# Nanobody swaps against a Chloroflexota cofactor biosynthesis protein

This site asked a binder to accommodate opposite charges at once: an acidic loop, a stretch rich in arginine and lysine, and a mostly uncharged patch with exposed backbone. It belonged to the dinitrogenase iron-molybdenum cofactor biosynthesis domain-containing protein of a Chloroflexota bacterium, and the binder was a 112-residue nanobody. Every structure and binding outcome here was computed, with nothing measured.

Target sequence: MNSRLRKMRIVFGSNDGENIVPDHMGTAEHFYIFDLFEDGSSLLVEKRGNTSPEEEEGVHGDVKKLAVAINIFEDCDVVLGRRGSPNFVRMRDNTGFQPVVTRVASFDGAMSGLARSFDEIFALVERRKRGERPSDIPIVGRGG

Starting nanobody: EVQLVESGGGLVQAGGSLRLSCVASGIISGLDFMAWYRQPPGNERDWVATIWRRRTFYADSVKGRFTVSRDNAKNTLYLQMNSLEPEDTATYYCWDVRRDIWGQGTLVTVSS

Computed backbone of the complex, before any changes:
């Protein structure tokens, strides 16, 4: 692996380590953090347990879980989830994270989709590092 | 209502240093997503540095010479500028990225 390759740090929530949770990532048992490189290779950086309090229903619970999750994975560039949500919109508008939606549940499928769109998503991540807040929420993970 | 006020600009000789301050007033809970931009005379605003929580990012032209930091107790963002060059001459603005609020700017002039 060439350490001079461009890379993005990706986080997603999963209960089984193979599939991305279908709803709010704050409900996941674990957060998985990978480096995705521009050549399509990836490296597991860390698996973290979700230490959030018991889930509350409604907007208050979602906001509380998002705030905790942001503290847990603030070193990440991209937050990957299955569905757009009010919290993805809040993330898009208020944080340095680039939200991305995957249409496939499997981690491998989602990562392949990210790799195929690497240049587009990397450009959005770089804009966020400059303090921009692009409105784009890319959709990836179309099965081949 | 949140307001940002920059200070610390002035005239300095090349090779010198300045520290800019950006004081936030109003109801603010932390300065977690902030940036410095600069506008050279007759030019567009250019990105200088960003602080997002504990991460910092710098334009290539200032890497190694400038450092962004903050003091949450004082609601103040700083830009430490070392090894200044005439090309650093500009009005420097702080930007609260999340709230989309700009300061009024502070002028830095670097003489050769």
């Amino acid at each position: 692996m060439n350490s001079r390759l461009r890379k993005m740090r990706i986080v997603f929530g999963s209960n089984d380590g193979e599939n991305i949770v279908p709803d709010h990532m704050g409900t996941a048992e674990h957060f998985y953090i990978f480096d995705l490189f521009e050549d399509g290779s990836s490296l597991l950086v860390e698996k973290r347990g979700n230490t959030s309090p018991e889930e509350e229903e409604g907007v208050h619970g979602d906001v509380k879980k998002l705030a905790v999750a942001i503290n847990i994975f603030e070193d990440c560039d991209v937050v990957l989830g299955r569905r757009g949500s009010p919290n993805f919109v809040r993330m898009r508008d208020n944080t340095g994270f680039q939200p991305v939606v995957t249409r496939v549940a499997s981690f491998d499928g989602a990562m392949s989709g990210l790799a195929r769109s690497f240049d587009e998503i990397f450009a959005l991540v770089e804009r966020r590092k400059r303090g921009e807040r692009p409105s784009d929420i890319p959709i990836v993970g179309r099965g081949g | 209502e949140v307001q940002l006020v920059e200070s610390g600009g002035g005239l300095v000789q090349a090779g010198g240093s300045l520290r800019l301050s950006c004081v936030a007033s109003g109801i603010i809970s932390g300065l977690d997503f902030m940036a410095w931009y600069r506008q050279p005379p007759g030019n567009e605003r250019d990105w200088v540095a960003t602080i997002w929580r504990r991460r910092t990012f710098y334009a290539d032209s200032v890497k190694g010479r400038f450092t962004v930091s903050r003091d949450n107790a004082k609601n103040t963002l700083y830009l430490q500028m070392n090894s200044l060059e005439p090309e650093d001459t500009a009005t420097y603005y702080c930007w609260d990225v999340r709230r989309d609020i700009w300061g009024q700017g502070t002028l830095v002039t670097v003489s050769s």

Numbering ran sequentially along each chain, without an antibody scheme. In the starting model, binder R53, R54 and R55 in CDR2 faced the target's acidic E74, D75 and D77. Binder F33 and W52 covered the patch around target T95 and G96, while the framework, CDR2 and CDR3 met the target's stretch from K129 to R133. Each mutant was made from and compared with the baseline, meaning the best design up to that point.

## F33L+R98L

F33L+R98L was expected to hurt badly. Binder F33 in CDR1 had rested on target T95, G96 and G131, and R98 in CDR3 had hydrogen-bonded through its backbone to target R133. The mutant could not be placed reliably. Leucine may have covered the patch less well than a flat ring, but the swaps were not separated.

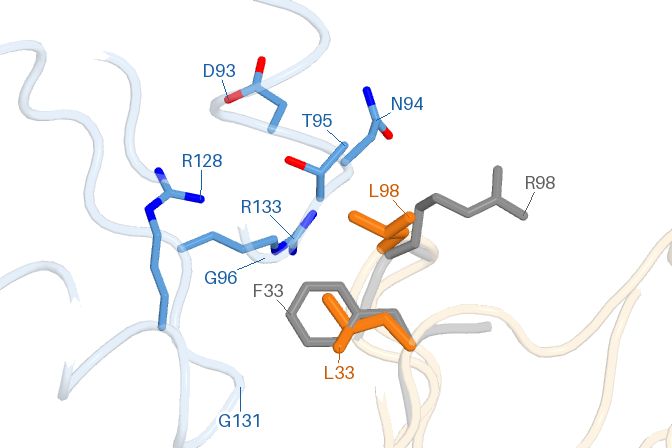
F33L+R98L laid onto the baseline pose near target T95, G96, G131 and R133, with old side chains gray, new ones orange and target residues blue. These views use one predicted model apiece and draw its polar contacts as dashes; only those that persist from model to model count as bonds in the text.

## R55K

Although it preserved the charge, R55K was expected to hurt. Binder R55 had touched target D75, hydrogen-bonded to the backbone of C76 and formed a salt bridge with D77. Lysine left the binding mode uncertain, suggesting that this loop suited arginine's broad guanidinium group, which can donate hydrogen bonds across a wider span.

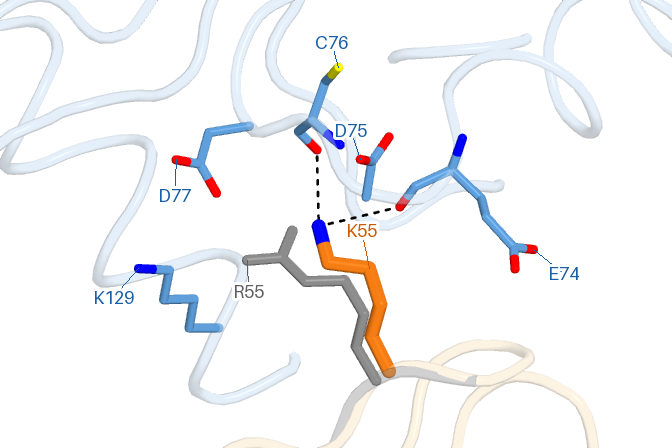
R55K beside target D75, C76, D77 and K129.

## R53L

R53L was expected to make little difference, and the baseline stayed. Leucine kept the contacts with target I70 and E74 but gave up the hydrogen bond to N71 and the salt bridge with E74. Those polar bonds apparently brought little net benefit.

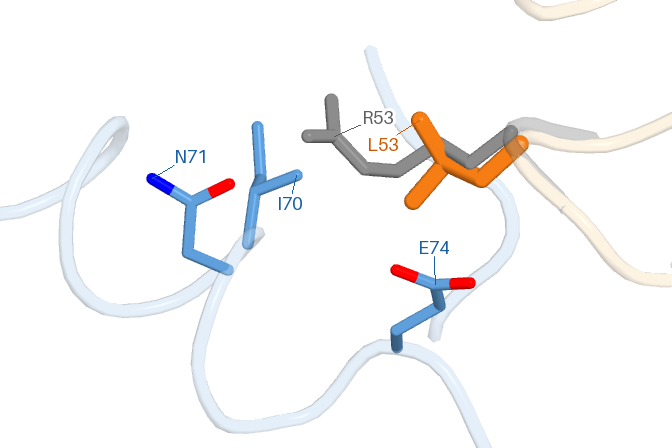
R53L with target I70, N71 and E74.

## W52I+R54K

Together, W52I+R54K were expected to hurt severely. Binder W52 had spanned target I70, T95, G96 and F97, while binder R54 had paired with target E74. No dependable pose emerged. Isoleucine offers much less surface than tryptophan, and lysine changes the geometry of a salt bridge, so either swap could have contributed.

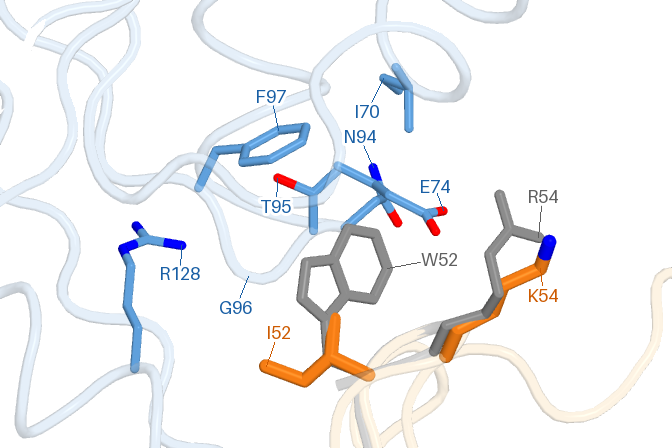
W52I+R54K overlaid on the baseline pose, with target I70, E74, T95, G96 and F97.

## R98A

The R98A swap was expected to help, and this mutant became the baseline. Alanine retained the backbone hydrogen bond to target R133, which needed no long side chain, and binder D100 gained a salt bridge with R133. Removing a positive charge nearby may have made that pairing easier.

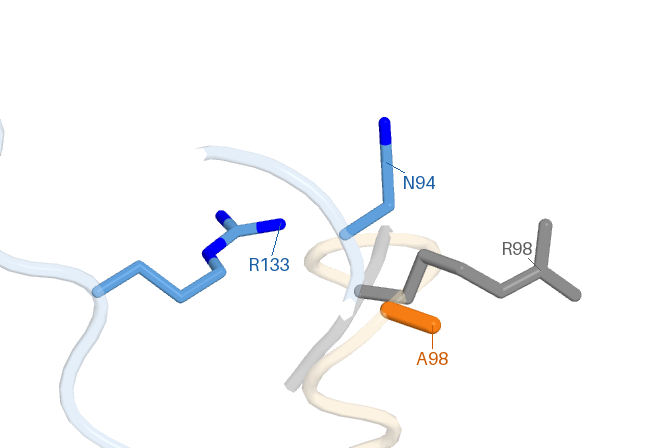
R98A near target N94 and R133.

## F57Y

Adding a hydroxyl through F57Y was expected to hurt. Both rings at this CDR2 position lay against target K129, so the contacts did not explain the decline.

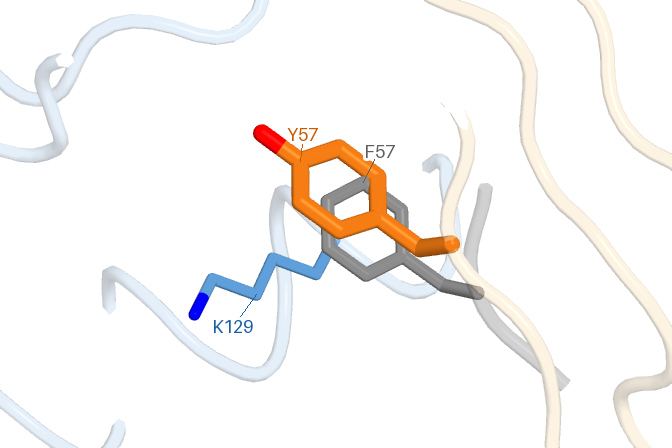
F57Y beside target K129.

## R53E

The charge reversal R53E was expected to hurt greatly. Binder R53 had contacted target I70, N71 and E74, whereas the mutant lacked a trustworthy pose. Since neutral leucine had been tolerated, repulsion between the new glutamate and target E74 was a likelier cause than the missing arginine.

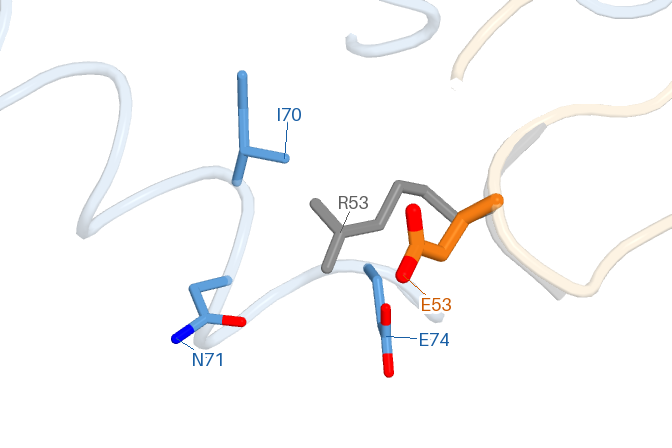
R53E superimposed on the baseline pose near target I70, N71 and E74.

## F57V

F57V was expected to hurt by a wide margin. The binder's phenyl ring had leaned on target K129, and with valine the complex was no longer well defined. A short, branched side chain probably could not replace a ring lying along the lysine's hydrocarbon stem.

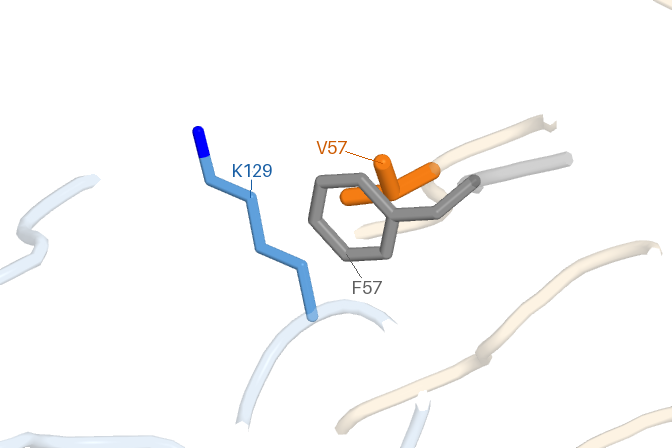
F57V next to target K129.

## F33G+F57D

The mutant F33G+F57D was expected to hurt heavily. It removed the binder rings that had covered target T95, G96, G131 and K129, and yielded no reliable placement. Glycine has no side chain to pack, and aspartate, though opposite in charge to K129, offers little nonpolar surface. Their separate costs remained unknown.

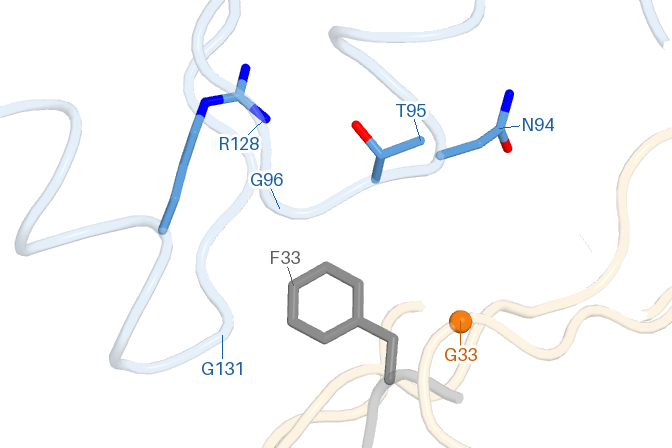
The F33G swap with target T95, G96, R128 and G131.

## R54P

Putting proline into CDR2 with R54P was expected to hurt sharply. Binder R54 had lain against target E74 and formed a salt bridge with it; the mutant's position was unresolved. Proline both removes the charge and restricts the backbone, so it may also have disturbed neighbouring binder residues.

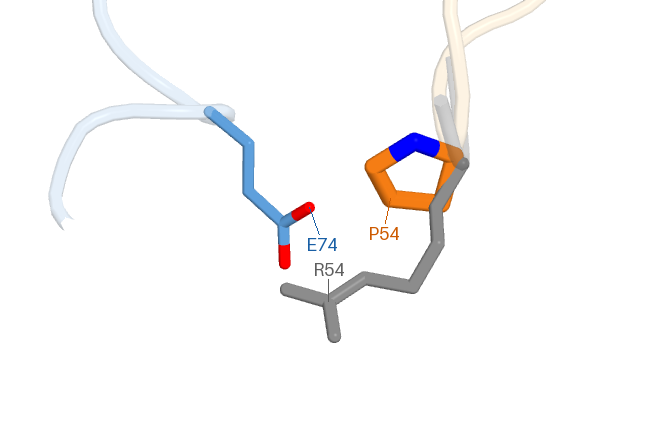
R54P laid onto the baseline pose beside target E74.

## R53M+R55D+D100L

In combination, R53M+R55D+D100L were expected to hurt badly. Binder R53, R55 and D100 had formed salt bridges with target E74, D77 and R133, respectively, and no credible pose remained. Aspartate facing the acidic loop was a plausible cause, given the earlier sensitivity of binder position 55, but it was not tried alone.

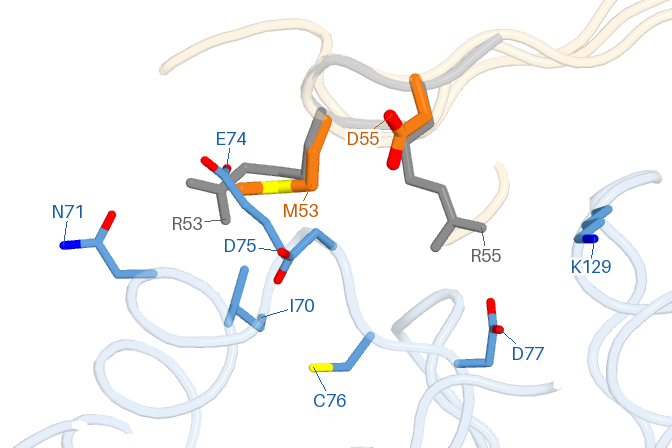
R53M+R55D overlaid on the baseline pose near target I70, E74, D75 and D77.

## F33Y+F57Y+D100N

F33Y+F57Y+D100N was expected to help, and all three swaps were carried forward. Binder Y33 preserved the ring's contacts with target T95, G96 and G131 and added a hydrogen bond to the backbone of R128. Binder Y57 stayed on target K129, while N100 touched target R133 without the former salt bridge. The new hydrogen bond offered a reasonable explanation, especially as F57Y alone had been unfavourable, but no mutant isolated it.

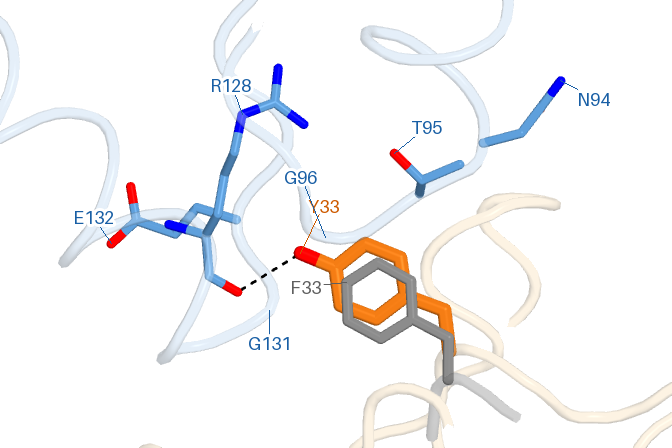
F33Y among target T95, G96, R128, G131 and E132.

## Y33R+T50R+Y57K

Introducing positive charges with Y33R+T50R+Y57K was expected to hurt severely. Binder Y33 and T50 had hydrogen-bonded to the backbone of target R128 and K129, respectively, and binder Y57 had rested on K129. The mutant could not be positioned with confidence. Repulsion from this basic stretch, crowding at position 50 and loss of the rings were all possible causes.

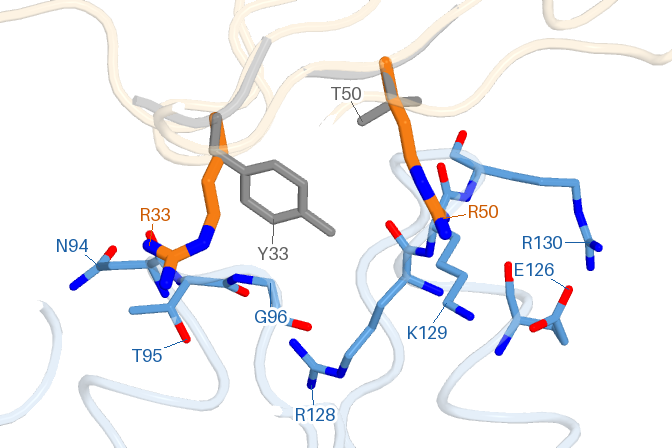
Y33R+T50R placed on the baseline pose near target T95, G96, R128, K129 and R130.

## R53A+N100R

The pair R53A+N100R was expected to help and became the baseline. Binder A53 simply touched target E74, giving up arginine's salt bridge and its contacts with I70 and N71. Binder R100 lay against target R133 despite their like charges, and binder W95 exchanged packing against target G131 for a hydrogen bond to its backbone. Arginines can stack, which may have made the pairing tolerable, but neither swap could be credited alone.

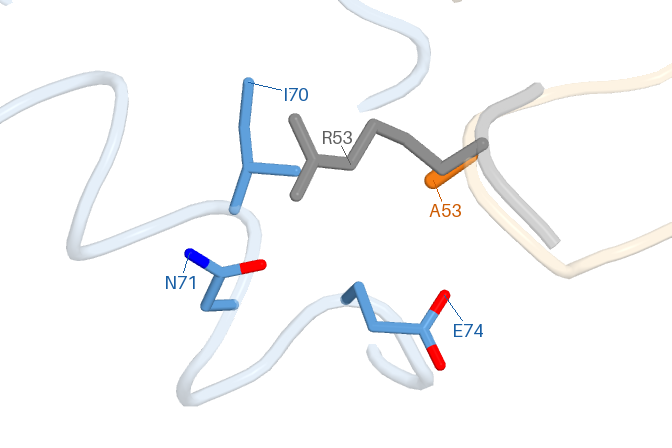
R53A beside target I70, N71 and E74.

## A53G+A98F+R100K

Taken together, A53G+A98F+R100K were expected to hurt. Binder G53 made no consistent contact, F98 reached target T95 but lost the backbone hydrogen bond to R133, and K100 stayed near R133's charge without packing against it. Elsewhere, binder W52 lost target I70, while binder R55 gained a hydrogen bond to the backbone of target E74 and no longer lay close to K129. The losses around R133 may have outweighed the gains.

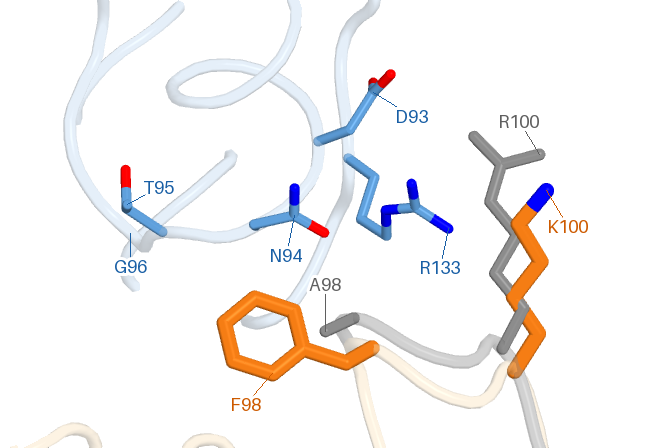
A98F+R100K near target N94, T95 and R133.

## W52Y+A53H+W95H

W52Y+A53H+W95H was expected to hurt greatly. The pose shifted, and binder Y52 touched and hydrogen-bonded to target G96 without tryptophan's reach to I70, T95 and F97. Binder H53 still met target E74, but H95 only grazed target G131, losing the hydrogen bond. Smaller rings at positions 52 and 95 probably seated the nanobody less well, though the effects were not separable.

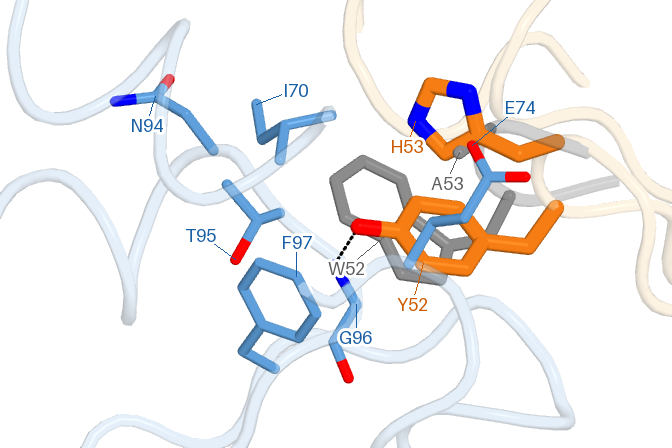
W52Y+A53H with target I70, E74, T95, G96 and F97.

## A53G+Y57H

A53G+Y57H was expected neither to help nor to hurt appreciably, so it was not kept. Binder G53 scarcely reached target E74, while H57 maintained a ring against target K129. Binder R100 gained a hydrogen bond to the backbone of target R133 as binder R55 lost one to that of target D75, changes that may have offset each other.

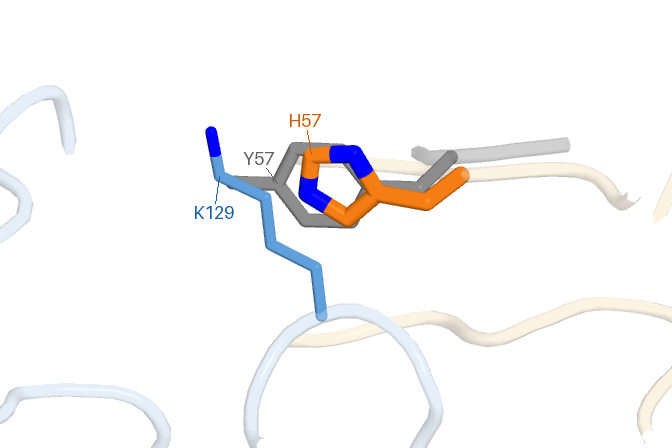
Y57H beside target K129.

## F33Y+R53A+F57Y+R98A+D100R

The best design overall came from the R53A+N100R mutant. Relative to the start, its accumulated swaps were expected to help greatly, and its interface was predicted with confidence.

Final nanobody: EVQLVESGGGLVQAGGSLRLSCVASGIISGLDYMAWYRQPPGNERDWVATIWARRTYYADSVKGRFTVSRDNAKNTLYLQMNSLEPEDTATYYCWDVARRIWGQGTLVTVSS

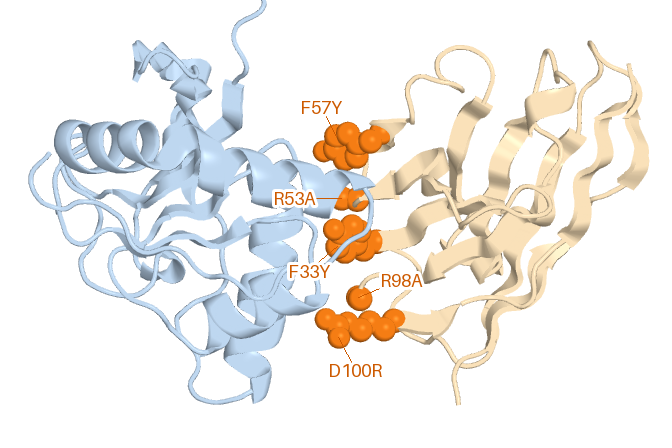
The whole final complex, with the target pale blue, the binder pale orange and side chains that differ from the start as orange spheres.

The predictions favoured broad aromatic residues over target T95 and G96: tryptophan at binder position 52 and tyrosine at 33, which in the final model hydrogen-bonded to the backbone of target R128 and E132. They favoured arginines at binder positions 54 and 55 for the acidic loop, and a ring at 57 against target K129, with no evidence that tyrosine was the best ring. Binder Y37, T50 and W95 bonded to the backbone of the basic stretch and W47 rested on target R130, although none was varied alone.

Binder position 53 accepted leucine or alanine, and alanine suited 98, where the hydrogen bond came from the backbone. Position 100 touched target R133 in the improved designs without needing an opposite charge.

The predictions argued against glutamate at binder position 53, proline at 54, lysine at 55 and valine at 57. Less directly, combined swaps discouraged shrinking W52 or W95, removing the ring at 33, placing an acid at 55, or loading positions 33, 50 and 57 with positive charge.